# A nanobody against the Tdi1 C-terminal domain protein of Saccharopolyspora

The surface covered by this nanobody combined a helical stretch, where acidic and aliphatic side chains lay side by side, with a neighbouring patch of strand and loop bearing aromatic rings. It belonged to a T6SS immunity protein Tdi1 C-terminal domain-containing protein from Saccharopolyspora. All structures and shifts in binding described here were computed, and none was checked by experiment.

Target sequence: MFEQFLDAYRLTATDGGQEVLDSVHPVLAPLFSQLGGSTFDDGLYRVHTPASAAVIDGFVVDAFPELDGRVACFGFDWLGQQWAIDTGSGSPGDPHVLLINPNTAEVSPFPIAFSRFHDEVFVDIKDLGERHLGEWAAEYPGQLPLAFDECVGNRIPIFAGGADSFENMSKQDVRVLWGTHSQILAQLR

Starting nanobody: QVKLEESGGGSVQTGGSLRLTCAASGRTDDIVMTGWFRQAPGKEREFVSGILPRGAVSGYADSVKGRFTISRDNAKNTVDLQMNSLKPEDTAIYYCAAIVRLRWSETPEGYDYWGQGTQVTVSS

In silico complex, binder last:
């Protein structure tokens, strides 16, 4: 499930790892048990813990009420975008994946089974994310590695008219980013 | 800027095979997904298949699954659609398209760049 992913991504920190996972969706248990709280490539990708996922799931549902009862976040990238399973898609034992962007307010279904996602899709797209992070880090040196709960998000969300530029980005707590942007999005509805 | 150019279209009898090629040029490093679409006479443009930058297949339309194979050659910057066991209902203009943002789409509206199309005609 994660063999090709672990060959391609470099583990750079671990926060909280191998907890008992009684309260998580069964599909996510292998990921959280093996890799929960892991940081890859200095913050390019983080695997949630059960606790961090629960907090972010709340903000995701606040931002996107149509996802209530369907979404379970499992990881996030350096921009604070969430990777989640959609329990209403694919098969019950192997749901499809969503990408959820707090800056653009986009929910992008990835119709790939969760069991195949890390090794097939996430390995394939690593170079794109790595190049984008590398360009930002070159412009703003000394900001890496990102701590587990850090991301680089828009100061003004794109969905609220913020510019798609490095000047409109800052390192911040992922819960602050999601909490702030989900409230703005909810108020615009 | 990404430029896409299709080739390999033509006429073939039922049960025959064709191989379409999409050649990409320009900022090809920005491509997240390359897809094939088709438009039959009097119908809307429909998704056929898609592929990620390193060759993971995003999917096939149900109507072509098991008969069509998408593949890519990164040395040539090409994406091919091998079409086997062709049927008259496969007659369409086939379009290559690309997404340059991290997004998965099987609708035309999700794609940023388009080729001009190549005609495929399958005769009885």
């Amino acid at each position: 499930m994660f063999e090709q992913f672990l060959d391609a991504y470099r583990l750079t920190a671990t926060d909280g790892g191998q907890e008992v996972l009684d309260s998580v969706h069964p599909v996510l248990a292998p990921l959280f048990s093996q890799l929960g709280g892991s940081t890859f490539d200095d913050g390019l990708y983080r695997v949630h813990t059960p606790a961090s996922a629960a907090v972010i799931d709340g903000f995701v549902v606040d931002a996107f009420p149509e996802l209530d009862g369907r979404v379970a976040c499992f990881g996030f990238d350096w921009l604070g975008q969430q990777w989640a399973i959609d329990t209403g898609s694919g098969s019950p034992g192997d749901p499809h994946v969503l990408l959820i962007n707090p800056n653009t307010a986009e929910v992008s279904p990835f119709p790939i089974a969760f069991s195949r996602f890390h090794d097939e899709v996430f390995v394939d797209i690593k170079d794109l994310g790595e190049r984008h992070l590398g360009e930002w880090a070159a412009e703003y040196p000394g900001q890496l590695p990102l701590a587990f709960d850090e991301c680089v998000g828009n100061r003004i969300p794109i969905f609220a008219g913020g510019a798609d530029s490095f000047e409109n980005m800052s390192k911040q707590d992922v819960r602050v980013l999601w909490g702030t942007h989900s409230q703005i999005l909810a108020q615009l509805r | 800027q990404v430029k896409l150019e299709e080739s390999g279209g033509g006429s073939v009898q039922t049960g025959g095979s064709l191989r379409l090629t999409c050649a990409a040029s320009g900022r090809t490093d920005d491509i997240v997904m390359t897809g094939w679409f088709r438009q039959a006479p009097g119908k809307e443009r429909e998704f056929v298949s898609g592929i990620l930058p390193r060759g993971a297949v995003s999917g096939y339309a149900d109507s072509v699954k098991g008969r069509f194979t998408i593949s890519r050659d990164n040395a040539k910057n090409t994406v091919d659609l091998q079409m086997n066991s062709l049927k008259p209902e496969d007659t369409a203009i086939y379009y290559c398209a690309a997404i340059v943002r991290l997004r998965w789409s099987e609708t035309p509206e999700g794609y940023d760049y388009w080729g001009q199309g190549t005609q495929v005609t399958v005769s009885s």

Numbering runs sequentially along each chain and follows no antibody scheme. In the starting model, the binder's CDR1 met target Leu128 and Arg131, CDR2 gathered around target Asp124, and CDR3 laid Leu102 and Trp104 against the hydrophobic patch. Each variant was compared with its parent sequence, the best design up to that point.

## Variant 1: R54S

When R54S was made in CDR2, predicted recognition of the target deteriorated sharply. Binder Arg54 had rested against target Asp124 and formed a backbone hydrogen bond with it. The serine variant could not be placed reliably, so the value of that long side chain remained an inference. Arginine was retained.

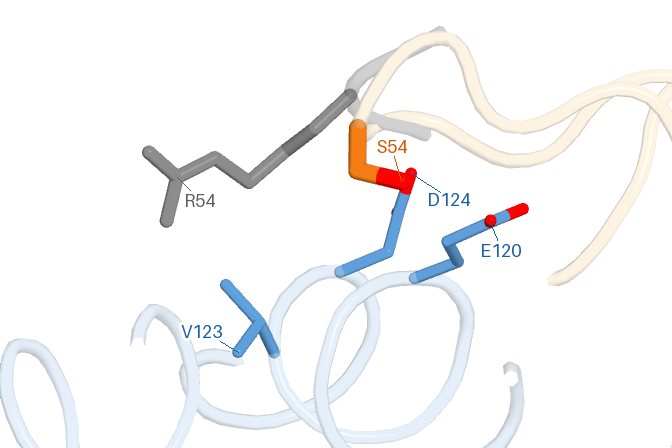
R54S overlaid on the parent's pose near target Glu120, Val123 and Asp124, with the old side chain gray, the new one orange and target residues blue. Throughout, dashed lines are the polar contacts of just the one model drawn; the discussion ignores those that don't recur across predictions.

## Variant 2: D29T and P53S

D29T in CDR1 and P53S in CDR2 together left predicted affinity about level. Binder Thr29 kept the backbone hydrogen bond to target Arg131. Pro53 had only grazed target Asp124, whereas serine hydrogen-bonded to it through both backbone and side chain. Those bonds may merely have offset the loss of proline's rigidity. Neither change was kept.

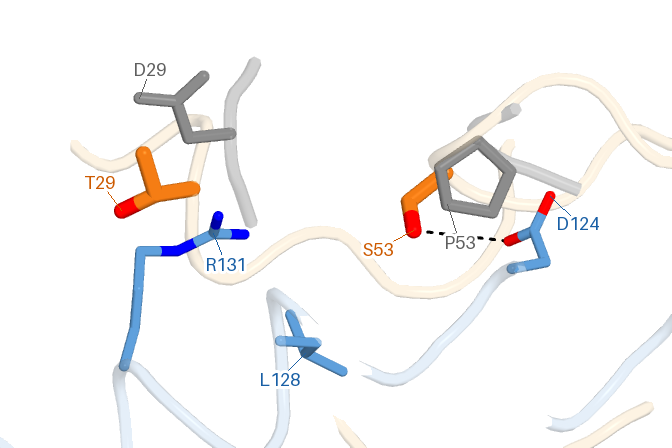
D29T and P53S with target Asp124, Leu128 and Arg131.

## Variant 3: L52M

With L52M in CDR2, the modelled binder appeared to hold the target far more tightly. Leucine had lain against target Val121 and Asp124, while methionine touched Val121 and reached Phe110. Nearby, binder Arg54 gained a salt bridge to target Asp127, and binder Ala56 and Val57 settled against target Asp124 and Ile112, respectively. The flexible, unbranched side chain probably let the whole loop seat better. This became the parent sequence.

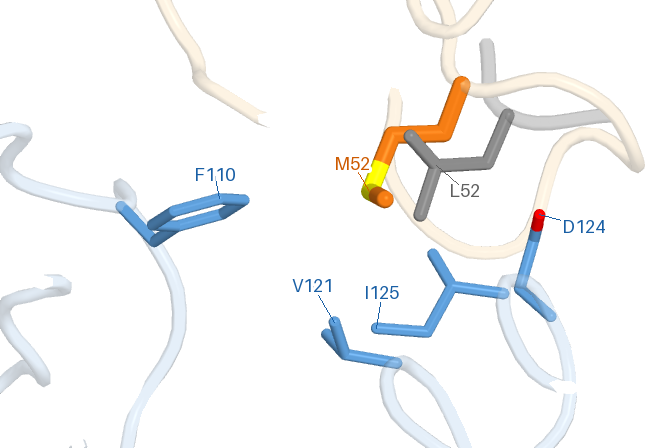
L52M among target Phe110, Val121, Asp124 and Ile125.

## Variant 4: V57F and L102F

Once V57F in CDR2 and L102F in CDR3 were made, the computed interaction weakened. Binder Phe57 spread from target Ile112 onto Pro111 and Val121, but Phe102 kept only target Ile125, giving up Trp83 and Leu99. Binder Met52 also left target Val121, and Trp104 lost a backbone hydrogen bond to target Ser108. A poorly fitting ring at 102 seemed the likelier cause, though it was not tested alone. The pair was dropped.

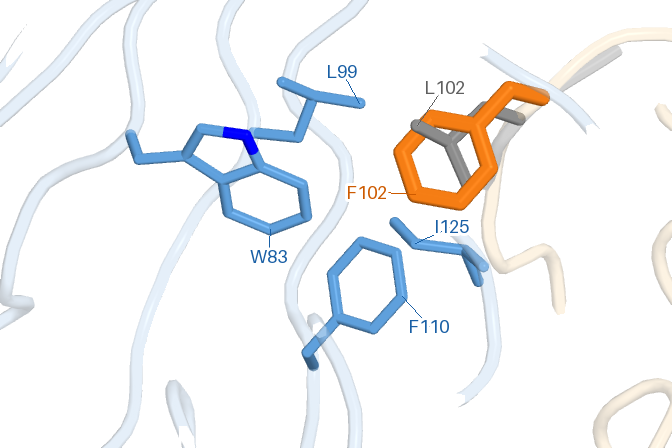
L102F beside target Trp83, Leu99, Phe110 and Ile125.

## Variant 5: R101K

Within CDR3, R101K decreased the predicted affinity. Binder Arg101 had only brushed target Thr104 and Glu106, and lysine found no lasting partner. Elsewhere, binder Met52 and Leu102 gained contacts, but Gly55 and Ala56 lost interactions with target Asp124, and Val57 left target Ile112. The local contacts did not explain the loss well, and arginine stayed.

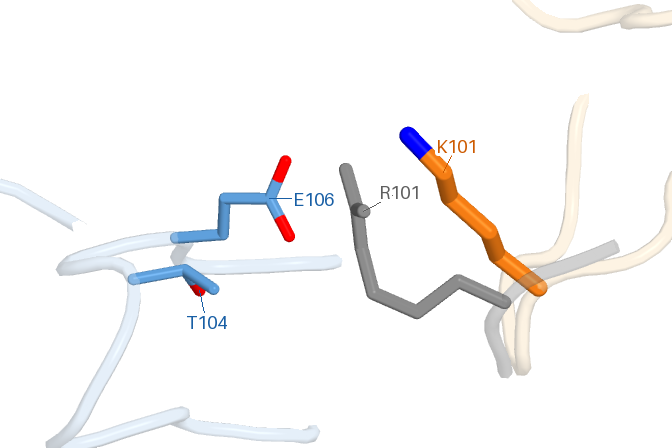
R101K near target Thr104 and Glu106.

## Variant 6: E109G

For E109G in CDR3, the computed result was a large loss of binding relative to the parent sequence. Binder Glu109 had made no persistent contact with the target, and the variant gave no trustworthy pose, so contacts offered no explanation. Glycine may have loosened the loop. The change was discarded.

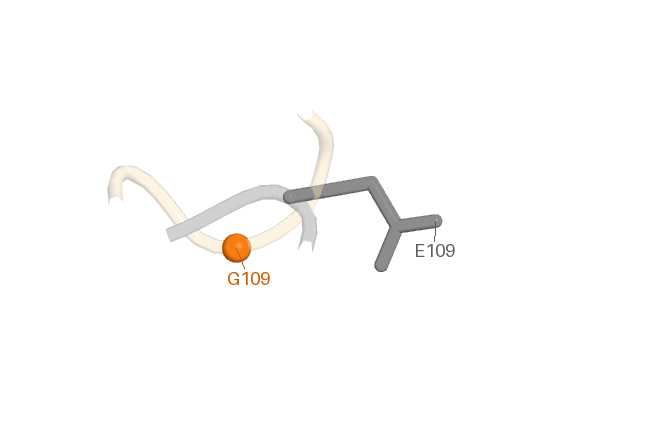
E109G overlaid on the parent's pose, with no target residue near enough to draw.

## Variant 7: R54N and R101Y

When R54N and R101Y were combined, predicted recognition fell steeply, and no dependable arrangement of the complex emerged. Asparagine could not have reproduced the salt bridge from binder Arg54 to target Asp127. That fitted the earlier result with serine, but Tyr101 might also have contributed. Both arginines were retained.

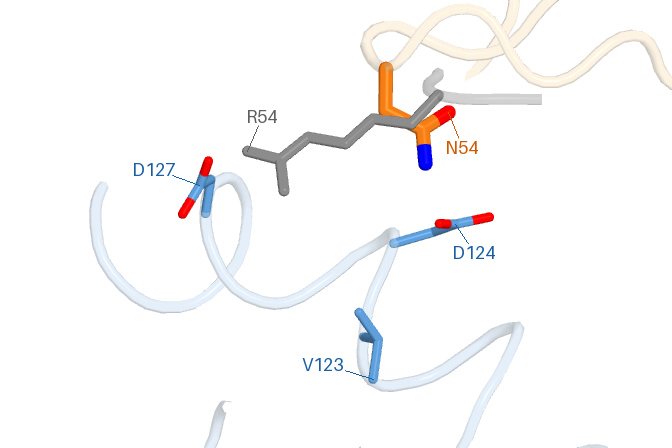
R54N with target Val123, Asp124 and Asp127.

## Variant 8: M52L and R54K

Pairing M52L with R54K sent predicted affinity down. Binder Lys54 preserved arginine's contacts with target Asp124 and Asp127, including the salt bridge. Leu52, however, no longer reached target Phe110, and binder Val57 came away from target Ile112. Since this undid part of what L52M alone had achieved, the reversion was the more plausible cause. The parent sequence stood.

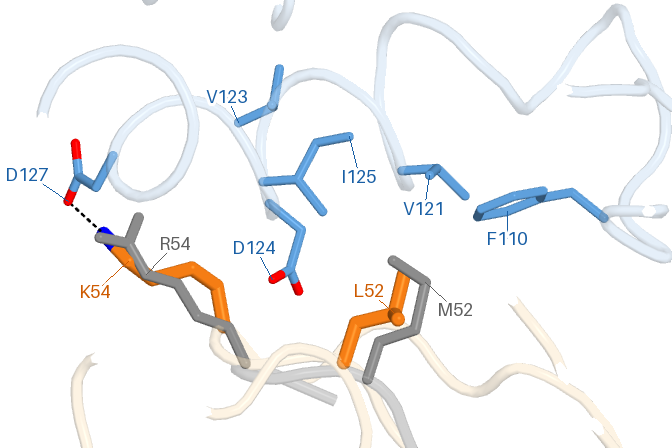
M52L and R54K with target Phe110, Val121, Asp124 and Asp127.

## Variant 9: V32Y and V57F

With V32Y in CDR1 and V57F in CDR2, the binder was predicted to bind more tightly. Binder Val32 had touched target Leu128, and tyrosine extended to Ile125 as well. Phe57 again covered target Pro111, Ile112 and Val121. Binder Arg103 gained a salt bridge to target Glu106, while Met52 lost target Val121. Both rings plausibly buried more hydrophobic surface, though their shares could not be separated here. Both were carried forward.

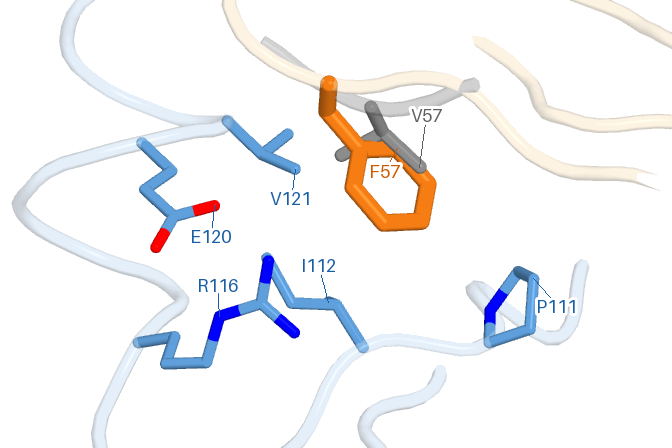
V57F against target Pro111, Ile112, Arg116, Glu120 and Val121.

## Variant 10: R101H

Once R101H was made, the modelled interaction remained much as in the parent sequence. In this background binder Arg101 had no stable target partner, and histidine merely skimmed target Glu106, so apparently little was exchanged. The change was not adopted.

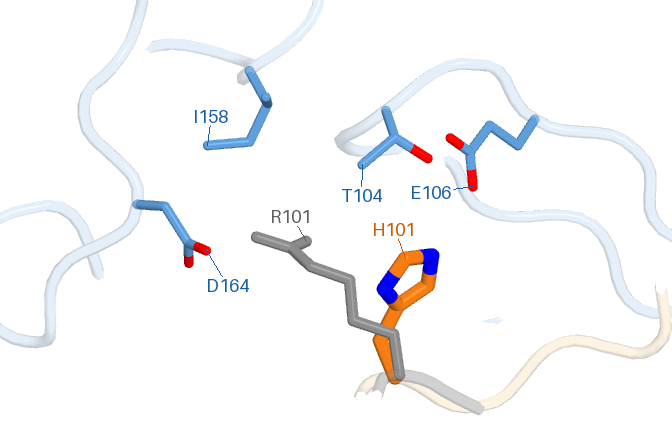
R101H near target Thr104, Glu106, Ile158 and Asp164.

## Variant 11: L102E

Within CDR3, L102E greatly decreased the predicted affinity. Binder Leu102 had nestled among target Trp83, Leu99 and Ile125. Glutamate gave up that packing and brought its negative charge close to target Asp77, probably paying for both desolvation and repulsion. Binder Met52, Phe57 and Trp104 also lost their respective interactions with target Phe110, Val121 and Ser108. Leucine stayed.

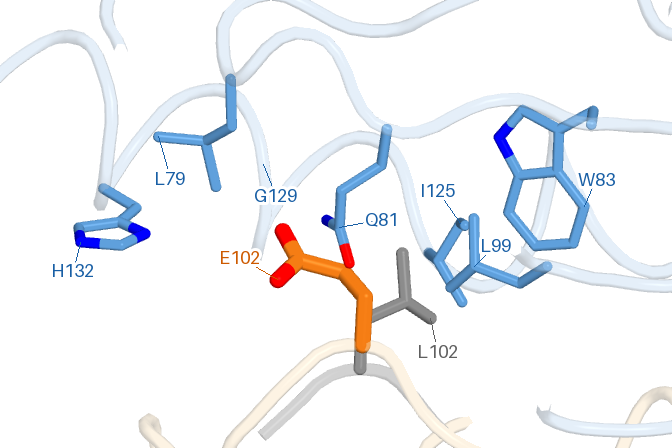
L102E amid target Leu79, Gln81, Trp83, Leu99 and Ile125.

## Variant 12: A56R

For A56R in CDR2, the computed result was a gain in binding over the parent sequence. Binder Ala56 already touched target Glu120 and Asp124, with a backbone hydrogen bond to the latter. Arginine kept all this and added target Val123. Its charge suited the acidic helix, but no salt bridge appeared, suggesting that packing mattered. The gain came despite binder Arg27 approaching the like-charged target Arg131, and the variant became the parent sequence.

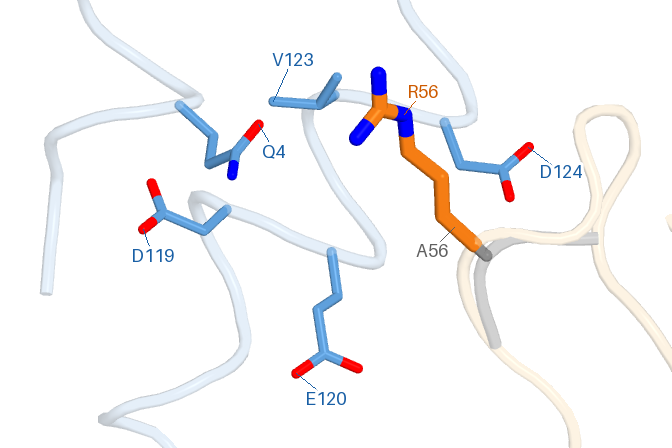
A56R alongside target Asp119, Glu120, Val123 and Asp124.

## Variant 13: Y32L

When Y32L was made, predicted recognition deteriorated. Binder Tyr32 had spanned target Ile125, Leu128 and His132 and hydrogen-bonded to the histidine, whereas leucine reached only Leu128. This single change supported a contribution from tyrosine itself, probably through both its reach and its hydroxyl. Tyrosine was kept.

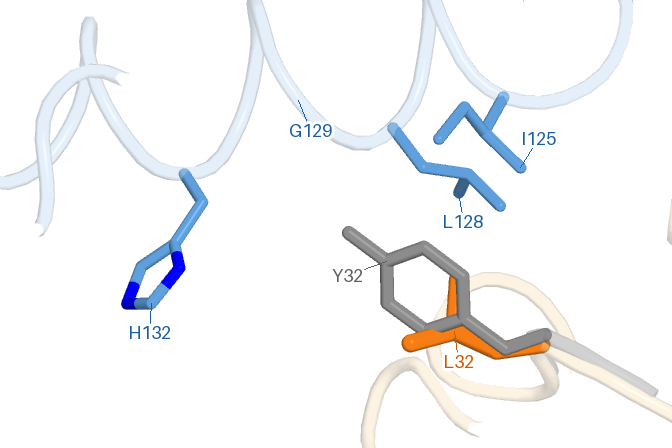
Y32L facing target Ile125, Leu128, Gly129 and His132.

## Variant 14: R56Y

R56Y left predicted affinity essentially flat. Binder Tyr56 covered target Glu120, Val123 and Asp124 as arginine had, and kept the backbone hydrogen bond. Binder Met52 regained target Val121, and Phe57 added a backbone hydrogen bond to target Asp124, without net benefit. Positive charge thus seemed dispensable at 56, although the parent sequence was retained.

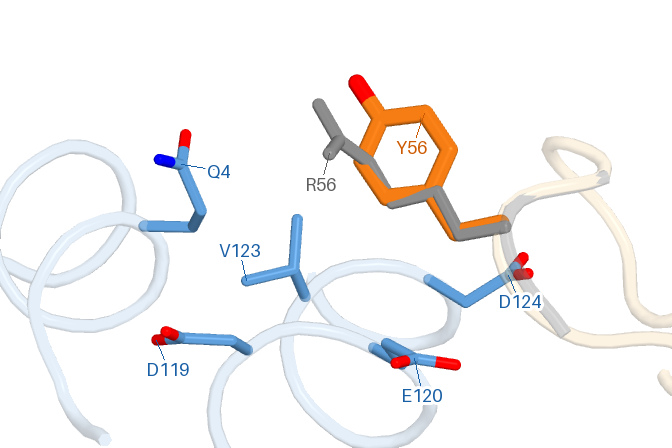
R56Y beside target Asp119, Glu120, Val123 and Asp124.

## Variant 15: R56K

With R56K, the modelled binder appeared to bind about as tightly as before. Lysine reproduced arginine's contacts with target Glu120, Val123 and Asp124, and binder Phe57 again gained a backbone hydrogen bond to that aspartate. What arginine, tyrosine and lysine shared, and alanine lacked, seemed to be enough length to reach target Val123. Arginine remained.

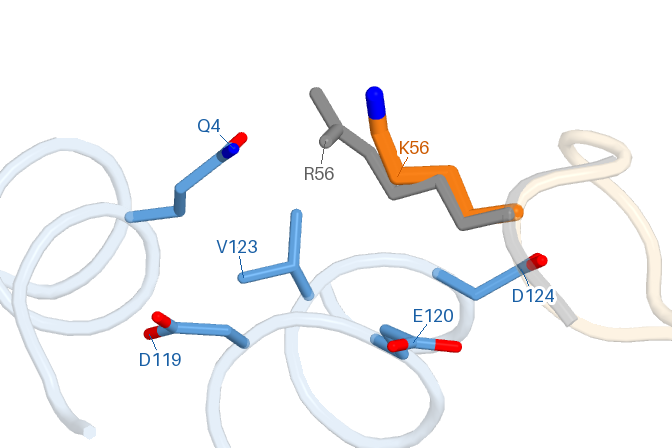
R56K near target Asp119, Glu120, Val123 and Asp124.

## Variant 16: I31L

Once I31L was made in CDR1, the computed interaction was roughly preserved. Both isomers made only glancing contact with target Leu128, as expected of a peripheral position. A new hydrogen bond from binder Asp30 to target His132 brought no evident advantage, and the change was left out.

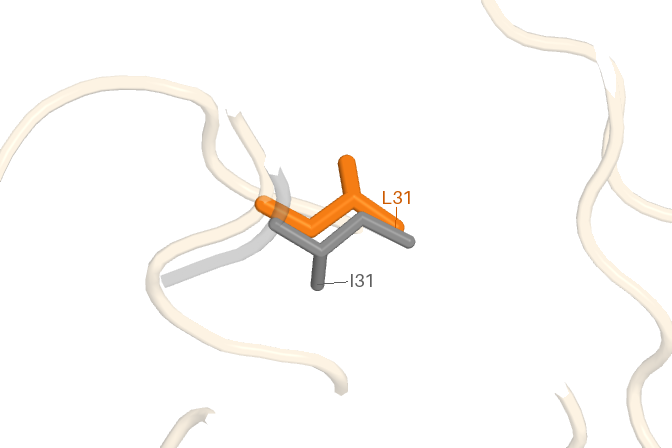
I31L, with no target residue close enough to show.

## The final design

The best design was variant 12, which carried V32Y, L52M, A56R and V57F. It was predicted to bind far better than the starting nanobody, and its interface was modelled with confidence.

Final sequence: QVKLEESGGGSVQTGGSLRLTCAASGRTDDIYMTGWFRQAPGKEREFVSGIMPRGRFSGYADSVKGRFTISRDNAKNTVDLQMNSLKPEDTAIYYCAAIVRLRWSETPEGYDYWGQGTQVTVSS

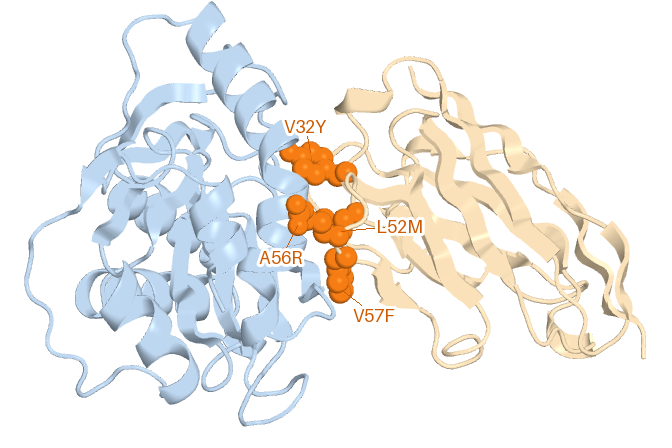
The whole final complex, with the target pale blue, the binder pale orange and side chains that differ from the start as orange spheres.

## What this target wants from a binder

The predictions favored a CDR2 fitted closely around target Asp124, with backbone hydrogen bonds from binder positions 54 to 56. They preferred methionine to leucine at 52, where it reached target Phe110. Position 54 appeared to need a long, positive side chain, able to pair with target Asp127, while at 56 length seemed to matter more than charge. Binder Phe57 covered target Pro111, Ile112 and Val121, though its benefit was never isolated.

In the other loops, the models favored binder Tyr32, spanning target Ile125 to His132, and Leu102, lying against target Leu99 and Ile125. Binder Trp104 rested on target Phe110 and Pro111, and binder Asp30 and Arg103 formed salt bridges with target Arg131 and Glu106, but these three were never varied. Binder Arg101 paired with target Asp164 in the final model, although histidine had served about equally in an earlier parent and lysine less well.

The predictions argued most strongly against an acid at binder position 102, a short serine at 54, and glycine at 109, even though that position made no lasting contact with the target. Phenylalanine at 102 and asparagine at 54 also looked unfavorable, but each was seen only alongside another change.